# Side-chain swaps in a nanobody against a plant Plus3 domain

The surface covered by this nanobody combined strands, short helical stretches and loops, with exposed isoleucines lying among charged and polar side chains. It belonged to the Plus3 domain of zinc finger CCCH domain-containing protein 19 from Arabidopsis thaliana. Every structure and binding effect described here was a computational prediction, not a measurement.

Target sequence: AVDMHNINLIYLRRSLVEDLLEDSTAFEEKVASAFVRLRISGNQKQDLYRLVQVVGTSKAPEPYKVGKKTTDYVLEILNLDKTEVISIDIISNQDFTEDECKRLKQSIKCGLINRLTVGDIQEKAIALQEVRV

Starting nanobody: QLQLVESGGGLVQPGGSLRLSCEASGFIFRLIFMAWYRQAPGKQRELVAFINIFGETNYADSVKGRFTISRDNAKNTVYLQMNSLRPEDTAIYYCAKDNGGSPSEGPDYWGKGTPVTVSS

Predicted starting complex, target first:
């Protein structure tokens, strides 16, 4: 089931994605199917973010900085019904909110995001637990 | 070298229009979030407009309906179209590269700014 607890198990802050870059052989496997948080708007009173699922990785045309690291990995994400490419340095390093989780639930119910089974969540959570420190 | 260069500022009458441009170099432009901030004399910088890599935008309440942010990824340029200008829009306008962090982290790269003066 999609709820705060289950999504949190497969949610990646920017800092964890940065840590995963250190093991390039497992990077795509670890980030695929996990969720990241993107800023979709901002103002003085409220930032708006969306949880999006990583569906793969690819390579940027040249290396770029993420914090103190340099990488050429970019993430492929499902933004509602469209696959997009993002750099790692634009994903949020903050926790997601209950409202953001509710919007994700609605997107799944409407068929915009497929097939997030309890088994899929458990499998990804276990894999990510090994790298969380 | 990473660089953001603003242009298009100047003196304009109330009710007039200006279009600001900001050319980015050294970035993979299509992959970065862009924003315009402004700072009036004696005030803190404030967010004016934001555009993400998907073209989704947001605006400060004080400029909604009058200002439009847009980007041209082929030219590595972000624009701010400012219509129906008011004296309170007088400020130095800064182009900025934003990140996905919290508002307290703010943008990680700034241009030098372009002054806009709205007066009769």
């Amino acid at each position: 089931a999609v709820d705060m607890h289950n999504i949190n198990l497969i949610y990646l802050r920017r800092s964890l994605v940065e840590d995963l870059l250190e093991d390039s052989t497992a990077f795509e496997e670890k980030v695929a199917s996990a969720f990241v948080r993107l800023r979709i708007s901002g103002n003085q009173k409220q930032d708006l973010y969306r949880l999006v699922q990583v569906v793969g990785t690819s390579k940027a045309p040249e290396p770029y900085k993420v914090g103190k690291k340099t990488t050429d990995y970019v993430l492929e994400i499902l933004n509602l019904d469209k696959t997009e490419v993002i750099s790692i340095d634009i994903i949020s390093n903050q926790d997601f909110t209950e409202d953001e989780c509710k919007r994700l639930k609605q997107s799944i119910k409407c068929g915009l995001i497929n097939r997030l089974t309890v088994g899929d969540i458990q499998e990804k959570a276990i894999a990510l637990q090994e790298v969380r420190v | 070298q990473l660089q953001l260069v603003e242009s298009g500022g100047g003196l304009v009458q109330p009710g007039g229009s200006l279009r600001l441009s900001c050319e980015a170099s050294g970035f993979i432009f299509r992959l970065i979030f862009m924003a315009w901030y402004r700072q009036a004399p004696g005030k803190q910088r404030e967010l004016v407009a934001f555009i993400n890599i998907f073209g989704e935008t947001n605006y400060a309440d004080s400029v909604k309906g009058r200002f439009t942010i847009s980007r041209d990824n082929a030219k590595n340029t972000v624009y701010l179209q400012m219509n129906s200008l008011r004296p309170e829009d007088t400020a130095i306008y800064y182009c900025a590269k934003d990140n996905g962090g919290s508002p307290s982290e703010g943008p990680d790269y700034w241009g030098k700014g372009t002054p806009v003066t709205v007066s009769s």

Residues were numbered sequentially along each chain, without an antibody numbering scheme. The swaps fell in the binder's three recognition loops, CDR1 to CDR3. Each variant was compared with the parent sequence, meaning the best design up to that point.

## N52S+N58D

The CDR2 pair N52S+N58D was predicted to be tolerated, with no clear gain, so the parent sequence stayed. Binder Asn52 had only grazed target Arg39 and Ile40, and serine found no steady partner. Binder Asn58 had rested against target Ser41 and Gly42, hydrogen-bonding to the glycine backbone, whereas aspartate merely brushed that loop. The bond appeared dispensable, although new contacts elsewhere may have compensated.

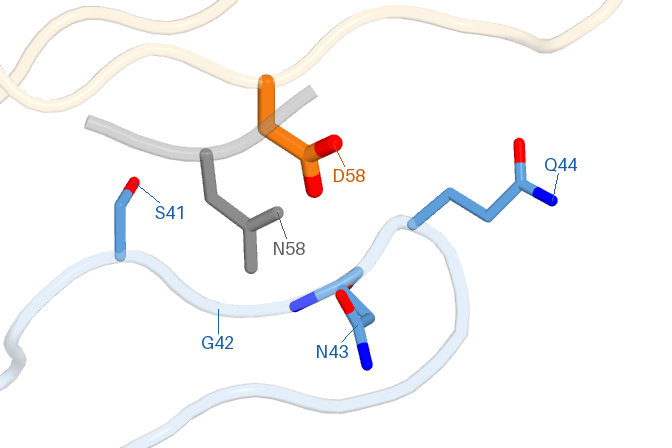
N58D beside target Ser41 to Gln44, with the old side chain gray, the new one orange and target residues blue. These views use one predicted model apiece and draw its polar contacts as dashes; some don't hold up in repeat predictions, and the text doesn't count them.

## F33L+E56D+N99L

F33L+E56D+N99L outperformed the parent sequence in silico and replaced it. In CDR1, Leu33 kept the contact with target Ile90 but gave up Arg39. In CDR2, the shorter Asp56 stayed against target Ile40 and lost the salt bridge to target Arg50. In CDR3, Leu99 settled against target Asp89, which asparagine had scarcely reached.

Nearby, the backbones of binder Gly100 and Gly101 gained hydrogen bonds to target Asp89 and Arg39, respectively. Better seating of CDR3 may have outweighed the losses, but no single swap could be credited.

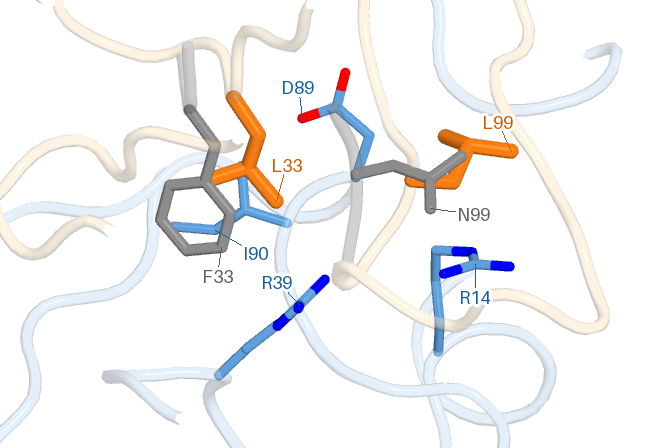
N99L and F33L with target Arg14, Arg39, Asp89 and Ile90.

## F54L+N58I+E105T

F54L+N58I+E105T was predicted to be severely damaging and was dropped. No reliable binding arrangement emerged, leaving only the old contacts as clues. In CDR2, Phe54 had lain against target Leu38 and Glu84, and Asn58 against target Gly42. In CDR3, Glu105 had formed a salt bridge with target Arg14. Removing an aromatic surface and a charge pair together was plausibly too costly.

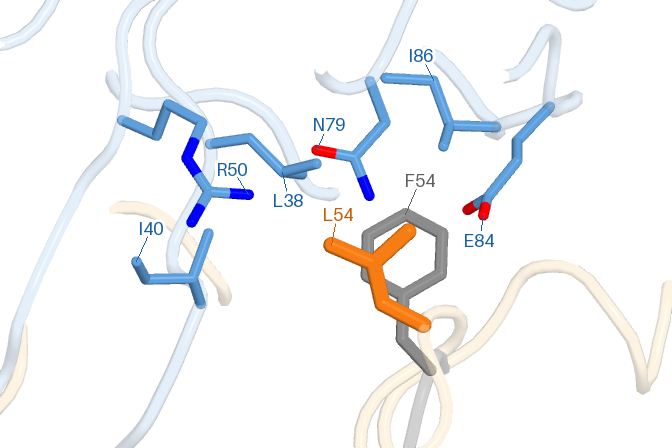
F54L among target Leu38, Ile40, Asn79, Glu84 and Ile86.

## N58D+G101A+S102D

The variant N58D+G101A+S102D slightly underperformed in silico and was not kept. Binder Asp58 added a salt bridge to target Arg39. In CDR3, Ala101 leaned on target Arg39 and Tyr49, retaining the backbone hydrogen bond only to the tyrosine. Binder Asp102 replaced a loosely engaged serine, pairing with target Arg37 and hydrogen-bonding to Ser92 and Asn93.

Some packing disappeared elsewhere, including that of binder Leu99 on target Asp89. Given so many gains, the contacts did not readily explain the decline.

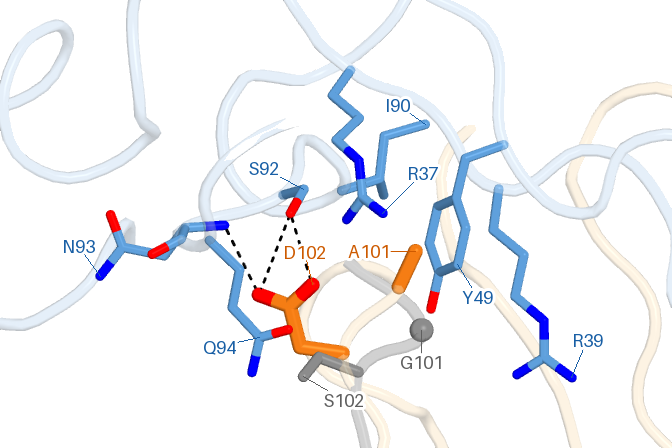
S102D and G101A with target Arg37, Arg39, Tyr49 and Ser92 to Gln94.

## D56N+L99N+G101A

D56N+L99N+G101A was computed to be highly unfavorable, and the parent sequence stood. Previously, binder Asp56 had touched target Ile40, binder Leu99 had met target Asp89, and the binder's Gly101 backbone had bonded to target Arg39 and Tyr49. The variant could not be placed with confidence, so the effects of lost charge, lost hydrophobic surface and reduced backbone freedom could not be separated.

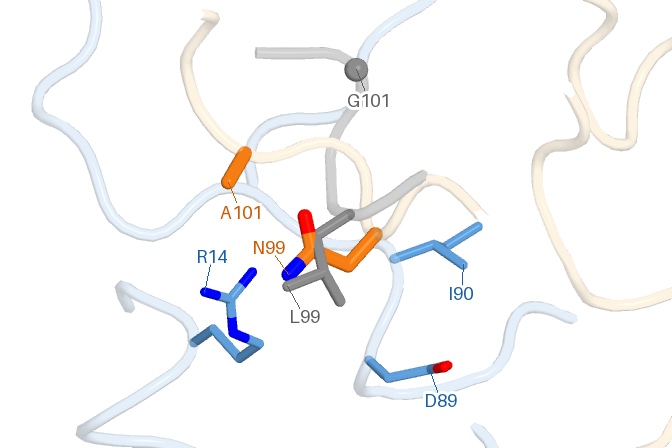
G101A and L99N near target Arg14, Asp89 and Ile90, with the old binder laid onto the new pose.

## L33F+N58D+S102D

The computed effect of L33F+N58D+S102D was roughly neutral, and none of the swaps was carried forward. Binder Phe33 touched target Ile90 just as leucine had. Binder Asp58 again paired with target Arg39, and binder Asp102 hydrogen-bonded to target Gln94. Meanwhile, binder Ile53 and Phe54 lost their respective contacts with target Ile86 and Leu38, so the polar gains may have been offset by poorer hydrophobic packing.

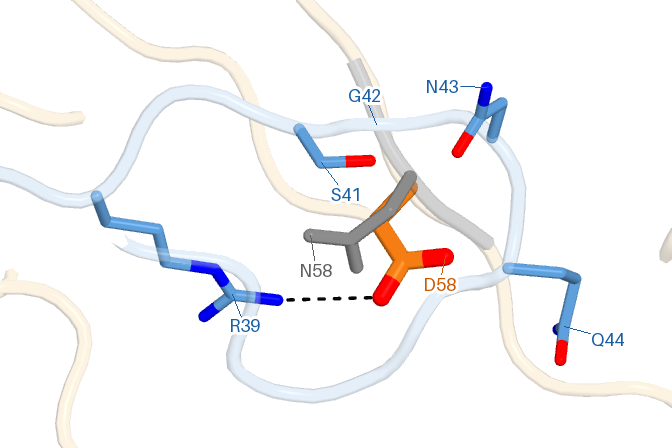
N58D with target Arg39 and Ser41 to Gln44.

## L33N+F50W+L99N

Predicted to be advantageous, L33N+F50W+L99N became the parent sequence. Binder Asn33 still touched target Ile90. In CDR2, the larger Trp50 kept phenylalanine's contact with target Arg39 and also reached Ile40. Binder Asn99 made only glancing contacts, while binder Asp98 regained a starting salt bridge to target Arg39.

Tryptophan's broad, electron-rich ring suits an arginine neighbor, which offered one explanation, though that swap was not isolated. Leucine at binder positions 33 and 99 was evidently not essential, despite having arrived in an earlier improvement.

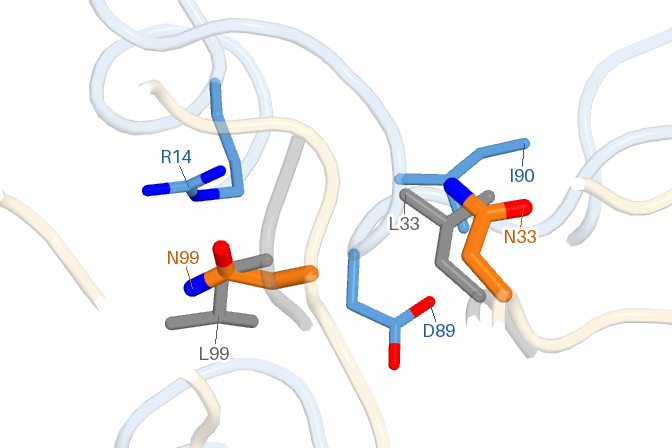
L99N and L33N with target Arg14, Asp89 and Ile90.

## G101A+S102D

G101A+S102D was computed to be favorable, and both swaps entered the parent sequence. Binder Ala101 preserved the backbone hydrogen bond to target Tyr49 and added contact with Ile90. Where binder Ser102 had bonded to target Gln94, aspartate lay against that residue and hydrogen-bonded to Ser92 and the Asn93 backbone. Binder Asn99 also gained bonds to target Asp89, although binder Asp98 lost its salt bridge.

A methyl group beside isoleucine and a carboxylate beside hydrogen-bond donors made chemical sense. The same pair had slightly underperformed alongside N58D in an earlier parent sequence, suggesting that its value depended on the surrounding residues.

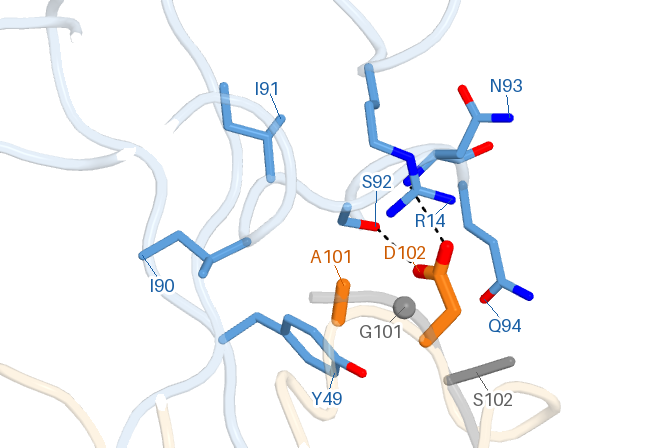
S102D and G101A with target Tyr49 and Ile90 to Gln94.

## W50E+E105Q

W50E+E105Q performed about as well as the parent sequence in silico and was not adopted. Binder Glu50 replaced ring packing on target Arg39 with a salt bridge, while neutral binder Gln105 gave up the salt bridge to target Arg14. One charge pair may have made up for the other, or both swaps may have mattered little.

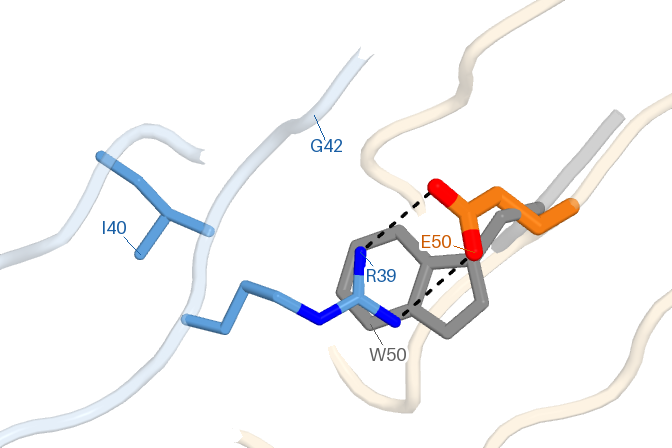
W50E beside target Arg39, Ile40 and Gly42.

## N58W+A101V

The bulkier pair N58W+A101V was predicted to be tolerated without benefit, leaving the parent sequence unchanged. Binder Trp58 exchanged a hydrogen bond to target Asp47 for bonds to the Gly42 and Asn43 backbones. Binder Val101 extended its packing beyond target Ile90 to Tyr49, Ile91 and Ser92. However, binder Ile53 left target Ile90, and binder Asn99 lost its bond to the target Asp89 backbone. The extra bulk seemed to redistribute contacts without improving the fit.

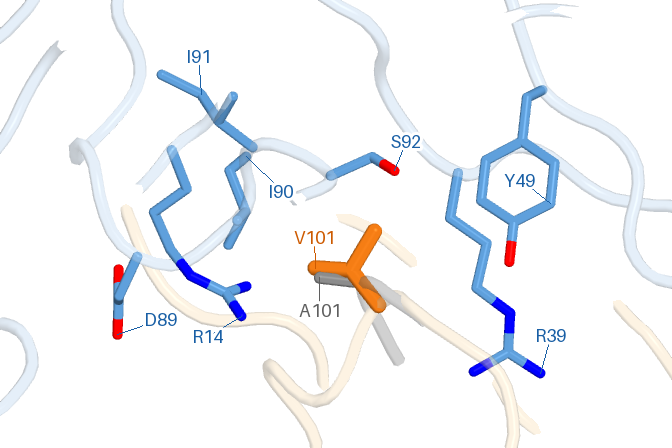
A101V with target Tyr49 and Asp89 to Ser92.

## I28Y+W50Y+N52E

With I28Y+W50Y+N52E, the nanobody underperformed by a wide margin in silico, and the swaps were discarded. In CDR1, Ile28 had rested on target Pro61 and Glu62. Binder Trp50 had covered target Arg39, whose backbone had hydrogen-bonded to binder Asn52. A longer, charged glutamate might have fitted poorly against that strand, but without a dependable model of the complex the cause remained open.

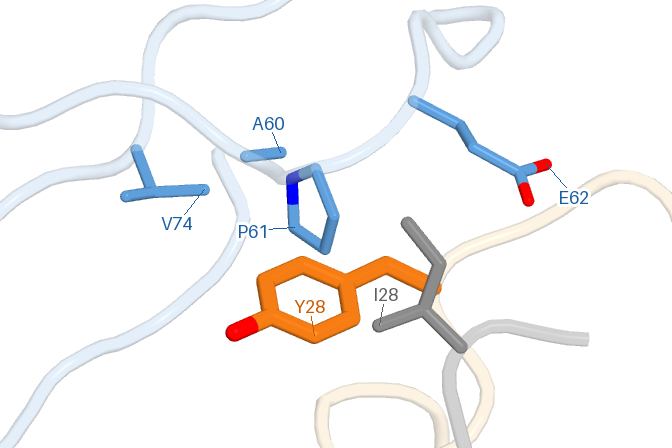
I28Y near target Ala60, Pro61, Glu62 and Val74.

## W50F+N99S+D102S

W50F+N99S+D102S was computed to be unfavorable and was set aside. Binder Phe50 still lay against target Arg39, but binder Ser99 lost the hydrogen bonds to target Asp89, and binder Ser102 lost those to target Ser92 and Asn93. The nanobody also shifted on the surface. This was consistent with the CDR3 polar network helping to position it, although the smaller ring could have contributed.

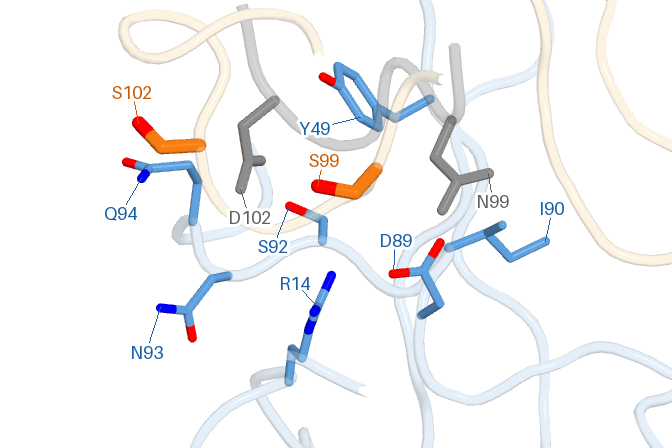
D102S and N99S with target Asp89, Ile90 and Ser92 to Gln94.

## L31W+F54S+N58W

L31W+F54S+N58W was predicted to be damaging, so the parent sequence was retained. In CDR1, Leu31 had covered target Val85 to Ser87. Tryptophan reached target Ala60, Pro61 and Val74 but no longer touched Ile86. Binder Ser54 traded packing on target Leu38, Glu84 and Ile86 for hydrogen bonds to Asn79 and Glu84, and binder Trp58 lay along target Ser41 to Asn43.

Since N58W had been tolerated in another combination, lost hydrophobic cover around target Leu38 and Ile86 was a reasonable suspect.

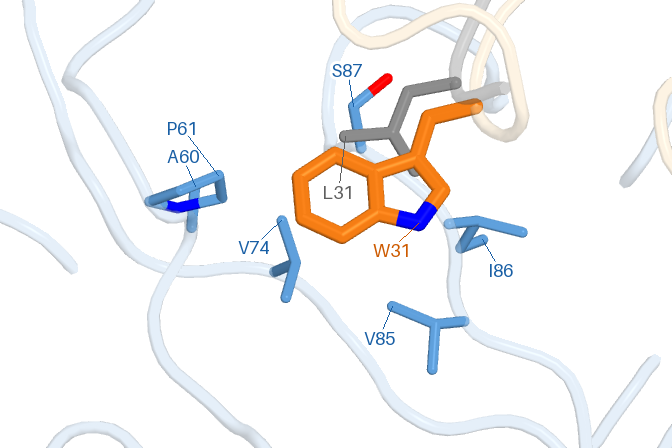
L31W with target Ala60, Pro61, Val74 and Val85 to Ser87.

## N33L+W50D

The pair N33L+W50D was computed to be strongly unfavorable and was rejected. Binder Asn33 had hardly touched target Ile90, while binder Trp50 had lain against target Arg39. The variant yielded no trustworthy complex. Leucine had served at binder position 33 before, which pointed tentatively to W50D. Charge alone was an unlikely cause, since glutamate had been tolerated there, but the shorter aspartate may have failed to reach the arginine.

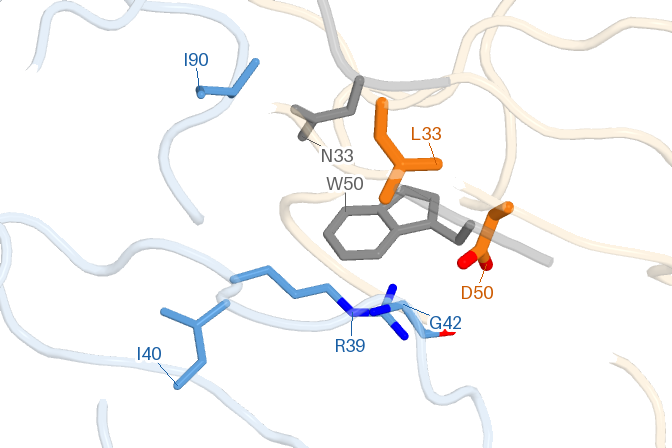
W50D and N33L with target Arg39, Ile40, Gly42 and Ile90.

## The resulting design and what the predictions favored

The best design overall came from the G101A+S102D variant and carried F33N+F50W+E56D+G101A+S102D relative to the start. It far outperformed the starting nanobody in silico, and its interface was predicted with confidence.

Final sequence: QLQLVESGGGLVQPGGSLRLSCEASGFIFRLINMAWYRQAPGKQRELVAWINIFGDTNYADSVKGRFTISRDNAKNTVYLQMNSLRPEDTAIYYCAKDNGADPSEGPDYWGKGTPVTVSS

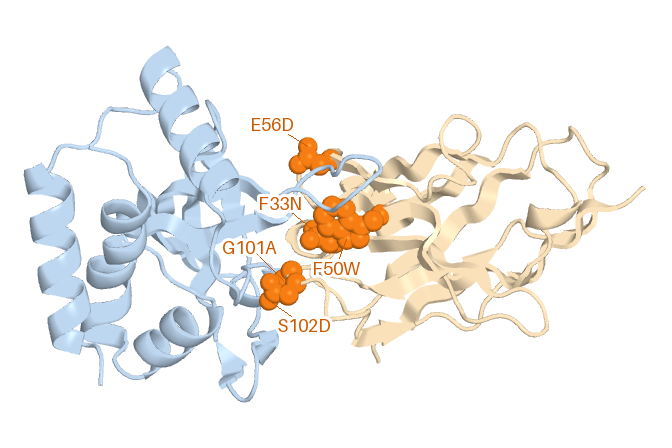
The whole final complex, with the target pale blue, the binder pale orange and side chains that differ from the start as orange spheres.

The predictions favored hydrophobic cover over target Leu38, Val85, Ile86 and Ile90, supplied by binder Leu31, Ile53 and Phe54. Beside target Arg39, they favored tryptophan at binder position 50, with glutamate tolerated in one combination.

In CDR3, they favored a small alanine at 101 against target Ile90, flanked by hydrogen-bonding side chains: Asn99 for target Asp89, and Asp102 for target Ser92 and Asn93. Binder Lys97 and Glu105 supplied opposite charges to target Asp89 and Arg14, though the lysine was never varied and the glutamate appeared replaceable in one setting. Binder positions 33 and 58 accepted varied side chains.

The predictions disfavored variants that removed the ring at binder position 54, put serine at both 99 and 102, or placed aspartate at 50, as well as I28Y+W50Y+N52E and D56N+L99N+G101A. Because every variant combined swaps, these cautions applied most firmly to the combinations tried.